Substitutions in a nanobody designed against a Chryseobacterium DUF4440 protein

Target, a DUF4440 domain-containing protein (possibly one domain of it): MKTLILALLLSFNFSFGQTQDETEIRKVMDEFMQCIKTRDEAKFVSLFQDPVLWTGIYKDRTQAKRLEKNPKSEYYFTDDYKAFIKSFKDNKSEEKFDNIKIIEDGAVASANFDYSFWYDGKMENWGKEIWTLMKIHGKWKITSVTFSMDLNEYFPQPSLKERTKKQ

Starting nanobody: QVQLVESGGRLVQTGGSLRLSCAASGDTYKIKAMGWFRQAPGKEREFVAAIRLADDKTYYADSVAGRFTISRDNAKNTVALQMNSLKPEDTAIYYCAAGPVYSSENNFDYWGQGTQVTVSS

The two are predicted to dock like this:
Amino acid sequence: MKTLILALLLSFNFSFGQTQDETEIRKVMDEFMQCIKTRDEAKFVSLFQDPVLWTGIYKDRTQAKRLEKNPKSEYYFTDDYKAFIKSFKDNKSEEKFDNIKIIEDGAVASANFDYSFWYDGKMENWGKEIWTLMKIHGKWKITSVTFSMDLNEYFPQPSLKERTKKQ
Amino acid sequence: QVQLVESGGRLVQTGGSLRLSCAASGDTYKIKAMGWFRQAPGKEREFVAAIRLADDKTYYADSVAGRFTISRDNAKNTVALQMNSLKPEDTAIYYCAAGPVYSSENNFDYWGQGTQVTVSS
């Protein structure tokens, strides 16, 4: 009986699952979220490979609201991931990801997902986020972070069901 | 809700000095940069100075560089503008501003009511 049949089935089933590289990239995403929650600067910085592009853009409807308060408001910006992780105040800060899609070939990857940013249990902003990553010395490193932003005070995040509704 | 309150505006002589202060309150976790703008009568509001709160990196308009210094006050979420070698052209209402990021002078979302600075000849 048996070990050859089981080994063949395990080999076959192995190709249907999440890849090891995808599993490792999801771990980087979990560590990113955890570092924001715990303010672990050294660990956070270790997730990146310089040079890093960190860019954000307000969605058109949120930008329209911002322009009502300041007609010169810029709708996009760049930032520095080292300054970002240092910027948190005494408030409890969390970032949450869902609707995650990863494409990888073992050397490069993209991760596309929904994010929300929370202070003291209240959502501040949300949007779509896109990472690029490279596998460097056996470890996946983030090389860019680009995200869209709505402010929850103007436009609350729809439920996951609504955000994934096909049309 | 972020509130910004300026103080310290007054009448000073040409060549004099003045220190403005700004305190932020409310949802201060939304603030990653603070700065100063000014508006003279009949002119558009213009950038003066900004500070990035994570690392105290500072930015200045060319017209005030070397004369004005933005710094953190010792109190949390408080910044100051030290204005030296004042000129009549510095006469304006000075506004404190704050924003979620500083990548340019146009990333400020929160504004104070302003404090008047008048520089006499």

The site on the target spans strands (including Tyr58, Phe77, Thr78, Tyr119, Glu124, Phe147 and Met149), helices (Arg66, Ala83, Phe84, Lys86, Ser87) and loops (including Asn70, Lys72, Glu74, Asp79 and Asp80). Nothing here was assayed: all structures and effects on binding are a model's predictions. Residues are numbered sequentially along each chain, not by an antibody scheme. Each mutant is made from and compared with the template, the best nanobody so far.

1. Q: What does Tyr29Phe + Lys32Arg do in CDR1? A: Predicted binding is improved, and this mutant becomes the template. Lacking the hydroxyl, Phe29 stays against target Tyr119 and trades Asn91 for Glu124. Arg32 keeps the hydrogen bond to target Ser87 and also reaches Phe84, a ring that suits its flat guanidinium group. Framework Lys76 loses its salt bridge to target Asp90. Neither substitution can be credited alone.

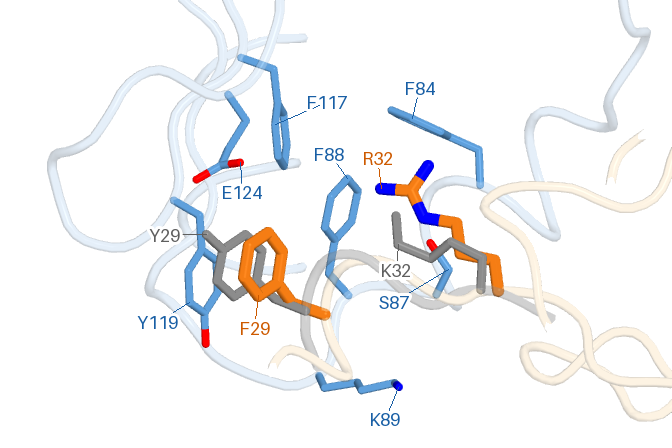
Tyr29Phe + Lys32Arg near target Phe84, Ser87, Tyr119 and Glu124, with old side chains gray, new ones orange and target residues blue. Here and below, any dashes link polar atoms that lie close in one sampled model; the discussion ignores those that don't recur across predictions.

2. Q: How does Asn107Ser + Asp109Gln fare in CDR3? A: It ranks far lower, and the model cannot place it reliably. Asn107 only grazes target Glu74, Tyr76 and Phe77, while Asp109 forms a salt bridge with target Arg66. Neutral glutamine cannot supply that charge pairing, though either change may be responsible.

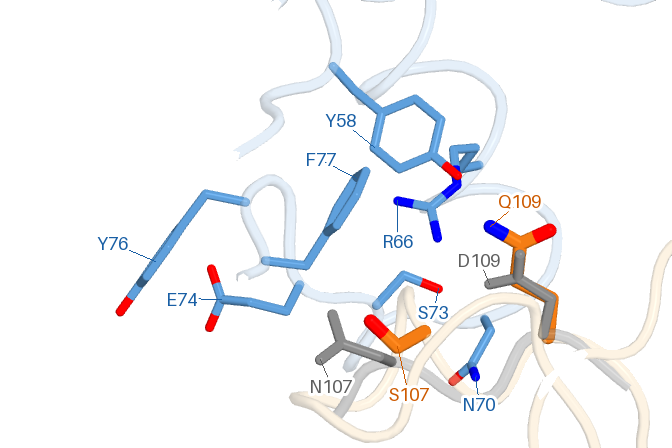
Asn107Ser + Asp109Gln overlaid on the template's pose, near target Arg66, Glu74, Tyr76 and Phe77.

3. Q: What follows from Phe108Pro in CDR3? A: Predicted binding is greatly reduced, with no dependable docking. The backbone of Phe108 hydrogen-bonds to target Asn70. Proline has no amide hydrogen and restricts the backbone, so it may distort this end of the loop.

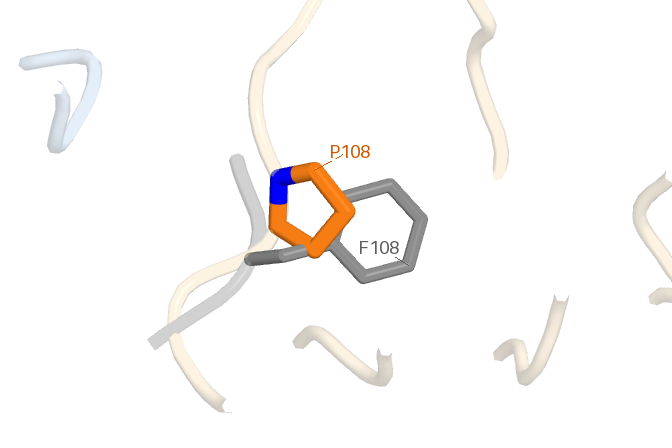
Phe108Pro, with no target residue close enough to be drawn.

4. Q: How does Arg52Gln + Phe108Tyr, in CDR2 and CDR3, compare? A: It underperforms in silico. Arg52 pairs with target Asp80 and rests on Ala83, whereas Gln52 merely brushes Asp79 and Ala83. Tyr108 loses the backbone bond to target Asn70, although binder Asn107 gains a hydrogen bond to target Arg66. Removing a positive charge beside two aspartates plausibly contributes.

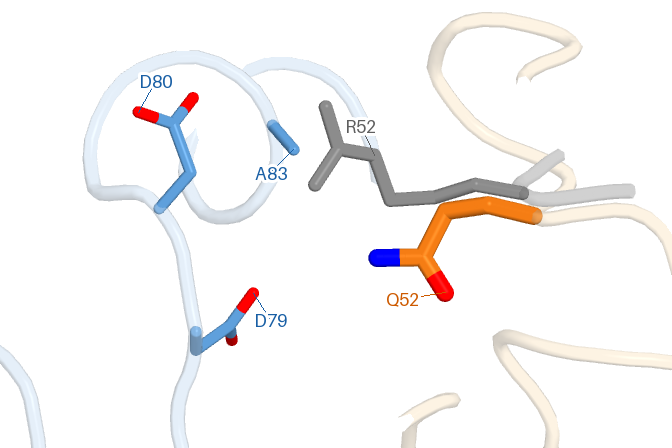
Arg52Gln beside target Asp79, Asp80 and Ala83.

5. Q: What is the effect of Arg32Ile in CDR1? A: The mutant is expected to be a much weaker binder. Isoleucine gives up the hydrogen bond to target Ser87 and the contact with Phe84, and binder Val101 leaves target Asp79. Since lysine also bonds to Ser87, the position seems to need a long hydrogen-bond donor.

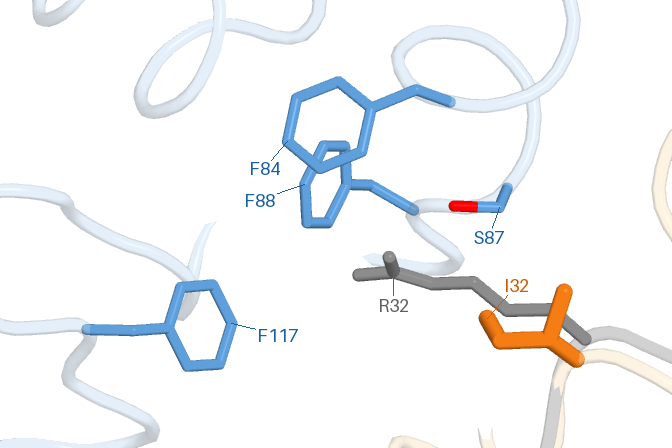
Arg32Ile near target Phe84, Ser87, Phe88 and Phe117.

6. Q: What happens with Asn106Asp in CDR3? A: It ranks far lower, and its placement is uncertain. Asn106 makes a backbone-to-backbone hydrogen bond with target Glu74. Aspartate could in principle keep that bond, but it brings a negative charge near the glutamate, so repulsion is a reasonable inference.

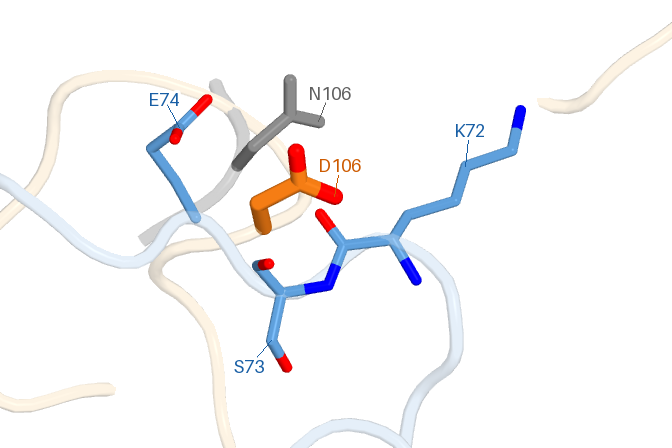
Asn106Asp overlaid on the template's pose, beside target Lys72, Ser73 and Glu74.

7. Q: Where does Thr28Ala + Tyr102Arg, in CDR1 and CDR3, rank? A: Far lower, without a trustworthy model of the complex. Thr28 bonds to target Lys89 through backbone, and Tyr102 only skims target Thr78. These contacts do not explain the drop or show which substitution causes it.

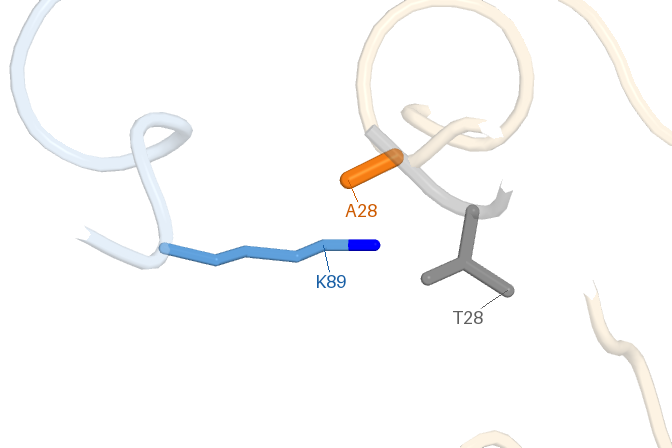
Thr28Ala overlaid on the template's pose, near target Lys89.

8. Q: What does Asn107Ile do in CDR3? A: Predicted binding falls sharply, and no reliable binding mode emerges. Asn107 has only marginal contact with target Glu74, Tyr76 and Phe77, yet this substitution is enough. The asparagine may support the loop's shape, which would also fit the serine in mutant 2.

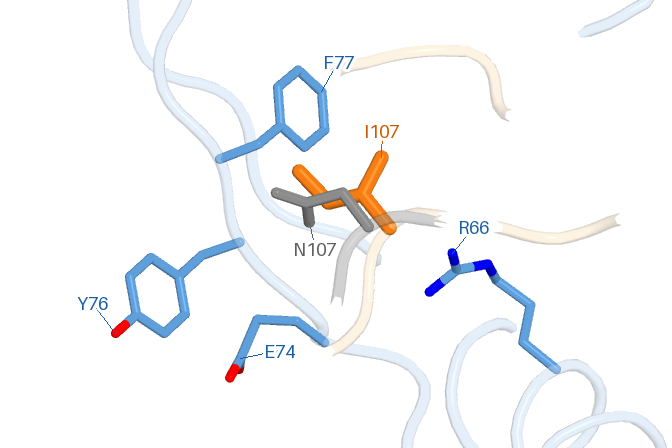
Asn107Ile overlaid on the template's pose, near target Arg66, Glu74, Tyr76 and Phe77.

9. Q: How does Tyr102His fare in CDR3? A: It ranks lower. Where tyrosine hardly meets the target, His102 hydrogen-bonds to target Asp79 and lies against Ala83. However, neighboring binder Ser103 loses its packing with target Phe77 and Thr78. The new contacts apparently do not repay that loss.

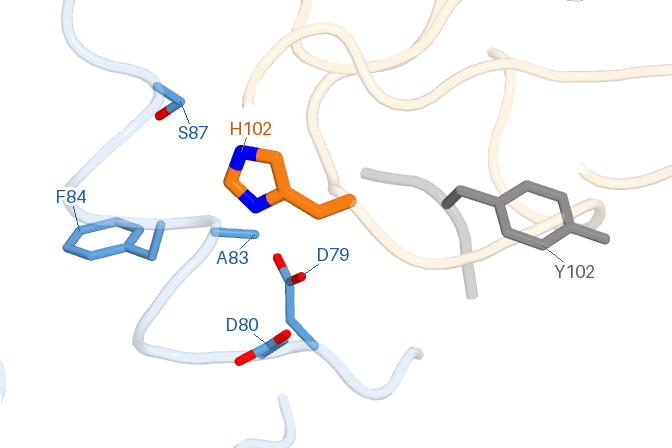
Tyr102His near target Asp79, Asp80, Ala83 and Phe84.

10. Q: What comes of Val101Ile in CDR3? A: Predicted binding is reduced. Both side chains sit against target Phe77 and Asp79, so the contacts offer no explanation. Perhaps the extra carbon crowds a space that valine already fills.

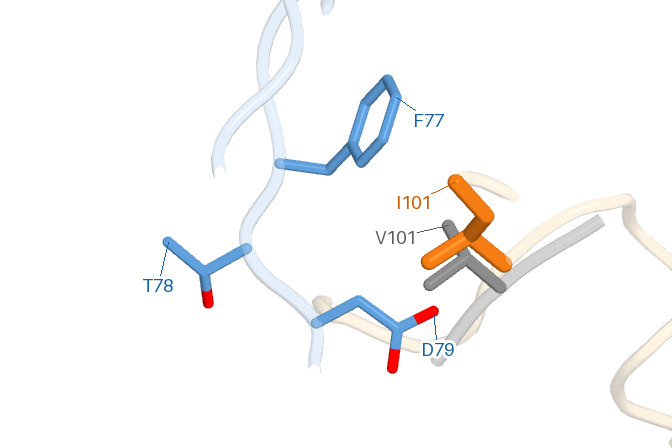
Val101Ile beside target Phe77, Thr78 and Asp79.

11. Q: What is the effect of Pro100Trp in CDR3? A: The mutant outperforms the template in silico and replaces it. Proline scarcely reaches target Tyr58. Trp100 hydrogen-bonds to that tyrosine and nestles among target Tyr58, Phe77, Phe147 and Met149. A broad indole ring with a donor nitrogen seems well matched to this largely aromatic patch.

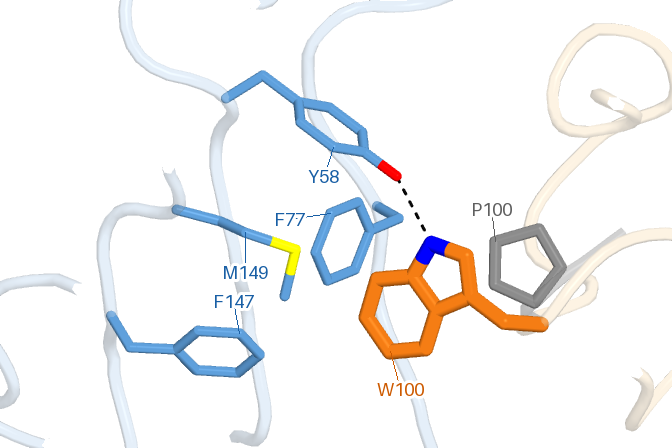
Pro100Trp among target Tyr58, Phe77, Phe147 and Met149.

12. Q: How does Phe29Ile + Ser104Lys, in CDR1 and CDR3, compare? A: It ranks far lower and cannot be docked with confidence. Phe29 lies against target Tyr119 and Glu124, while Ser104 is just within reach of target Glu74. Losing the ring may cost packing, or lysine may disturb CDR3; the two are not separated.

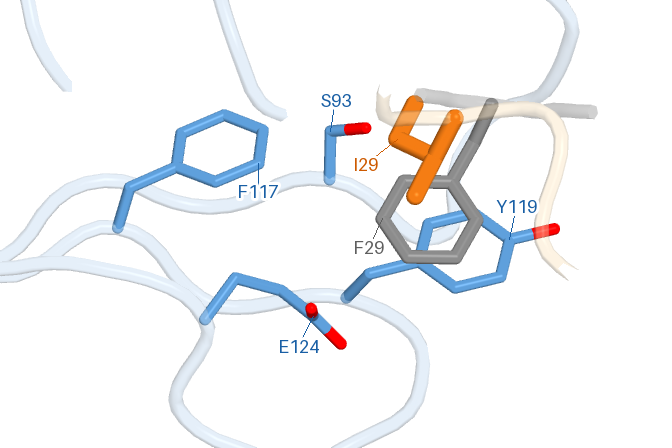
Phe29Ile near target Phe117, Tyr119 and Glu124.

13. Q: What happens with Tyr102Asn + Phe108Ile in CDR3? A: A much weaker binder is expected. Asn102 gains contact with target Ala83, and Ile108 makes a backbone bond to target Asn70, which Phe108 only grazes in this template. But binder Trp100 loses its hydrogen bond to target Tyr58 and its packing with Phe77 and Phe147, suggesting that one or both substitutions shift the loop.

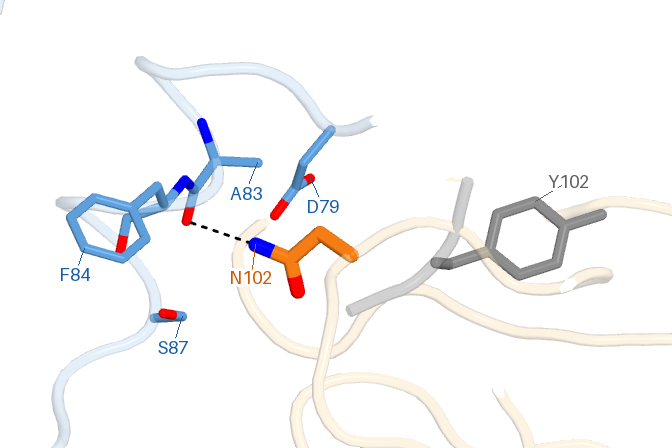
Tyr102Asn near target Asp79, Ala83, Phe84 and Ser87, with the template overlaid on the new pose.

14. Q: What does Trp100Met do in CDR3? A: It underperforms in silico. Methionine only brushes target Tyr58, Met149 and Leu151, and the hydrogen bond to Tyr58 is gone. Binder Val101 also leaves target Asp79, and binder Ser103 loses a hydrogen bond to target Thr78. A flexible hydrophobic chain appears to be a poor stand-in for the ring.

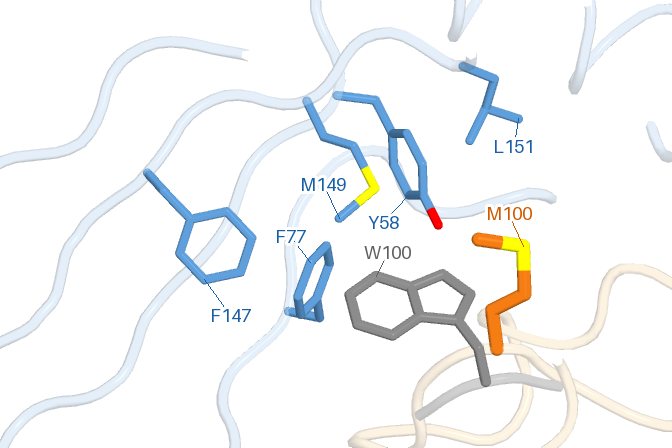
Trp100Met near target Tyr58, Phe77, Phe147, Met149 and Leu151.

15. Q: What follows from Val101Pro in CDR3? A: Predicted binding is greatly reduced. Pro101 keeps target Phe77 but loses Asp79, and adjacent binder Trp100 loses its bond to target Tyr58 and its contact with Phe147 and Met149. Proline's constrained backbone probably misaligns the tryptophan.

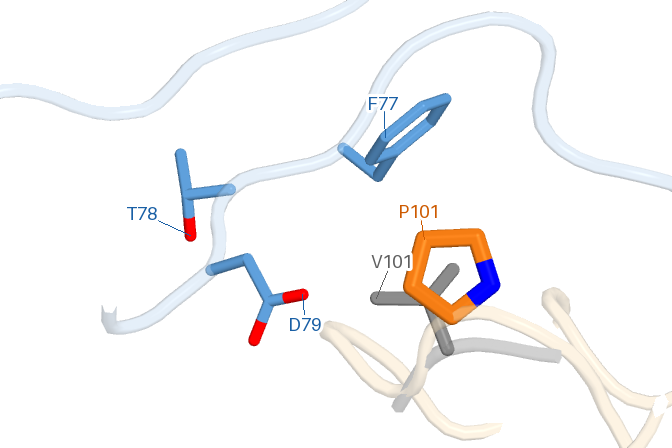
Val101Pro beside target Phe77, Thr78 and Asp79.

16. Q: Where does Lys30Glu + Ala54Ser, in CDR1 and CDR2, rank? A: Far lower, with its position on the target unresolved. Lys30 forms a salt bridge with target Glu124, so the reversal would bring like charges together. Ala54 fits against target Ala83, Lys86 and Ser87, where a hydroxyl might be awkward. Repulsion is a likely cause, but it is not isolated.

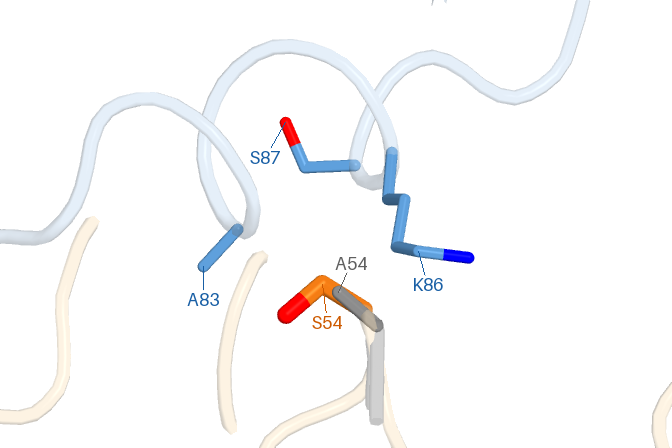
Ala54Ser beside target Ala83, Lys86 and Ser87.

17. Q: How does Ser103Glu fare in CDR3? A: It underperforms by a wide margin in silico. Ser103 hydrogen-bonds to both the backbone and side chain of target Thr78. Glu103 still touches target Phe77 and Thr78 but loses those bonds. Binder Phe108 gains a backbone bond to target Asn70, while binder Trp100 loses its bond to target Tyr58 and its contact with Phe147. A small hydroxyl seems to seat the loop better than a long carboxylate.

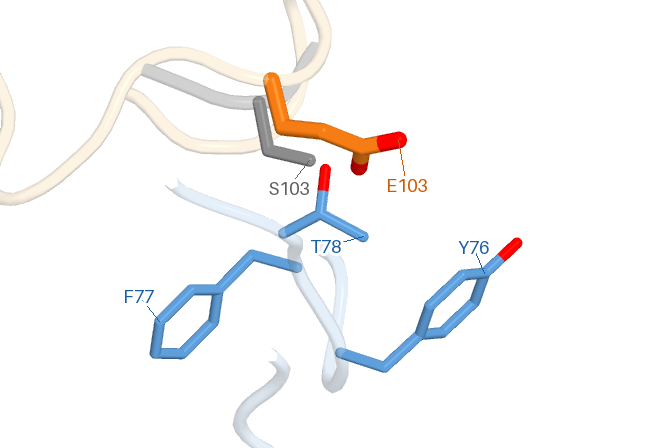
Ser103Glu beside target Tyr76, Phe77 and Thr78.

18. Q: What comes of Trp100Ile in CDR3? A: It ranks far lower. Within the aromatic patch, isoleucine touches only target Tyr58, without a hydrogen bond. Binder Arg52 gains a salt bridge to target Asp79 but leaves Ala83, while binder Val101 and Ser103 lose the same contacts as in mutant 14. Taken with proline and methionine, this suggests that hydrophobicity alone is not enough here.

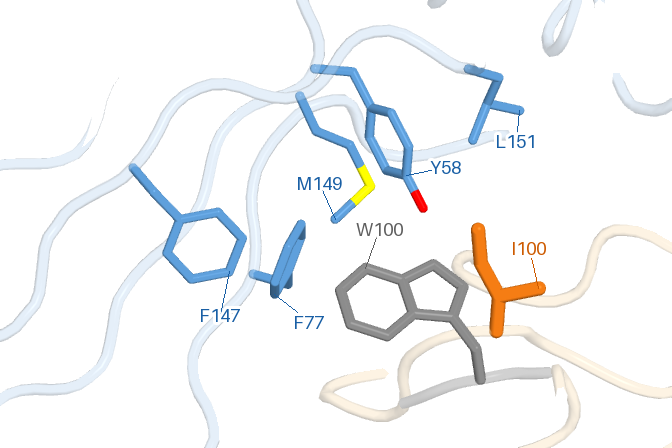
Trp100Ile near target Tyr58, Phe77, Phe147, Met149 and Leu151.

The best design overall is mutant 11, carrying Tyr29Phe + Lys32Arg + Pro100Trp. It ranks far higher than the starting nanobody, and its interface is predicted with confidence.

Final nanobody: QVQLVESGGRLVQTGGSLRLSCAASGDTFKIRAMGWFRQAPGKEREFVAAIRLADDKTYYADSVAGRFTISRDNAKNTVALQMNSLKPEDTAIYYCAAGWVYSSENNFDYWGQGTQVTVSS

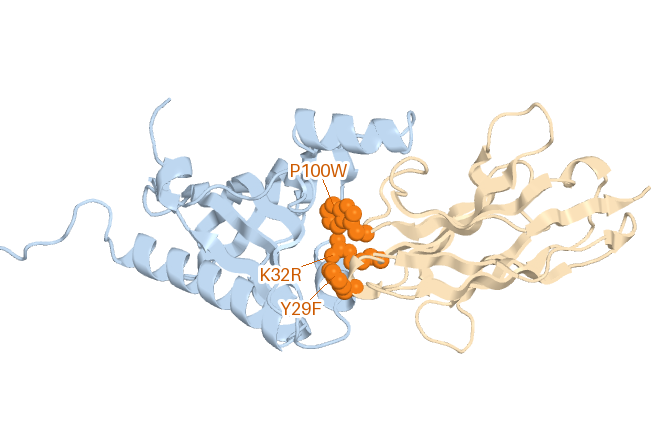
The final complex, with the target pale blue, the binder pale orange and the side chains from Tyr29Phe + Lys32Arg + Pro100Trp as orange spheres.

The predictions favor an interface centered on CDR3: tryptophan at binder position 100 for target Tyr58, Phe77, Phe147 and Met149, a compact valine at 101 against Phe77 and Asp79, and serine at 103 to bond with Thr78. They also favor keeping the binder's Tyr102, Asn106, Asn107 and Phe108, even where direct contact is light. In CDR1, they favor a long donor such as arginine at 32 for target Phe84 and Ser87.

Other preferences rest only on paired substitutions: a ring at binder position 29 against target Tyr119, a small alanine at 54 against the helix, and complementary charges, with binder Lys30, Arg52 and Asp109 facing target Glu124, Asp80 and Arg66. The salt bridge from framework Glu44 to target Lys72 is untested.

The predictions argue against aliphatic replacements at binder positions 32, 100 and 107, proline at 101 or 108, acids at 103 or 106, and new contacts that come at the cost of unseating Trp100 or Ser103.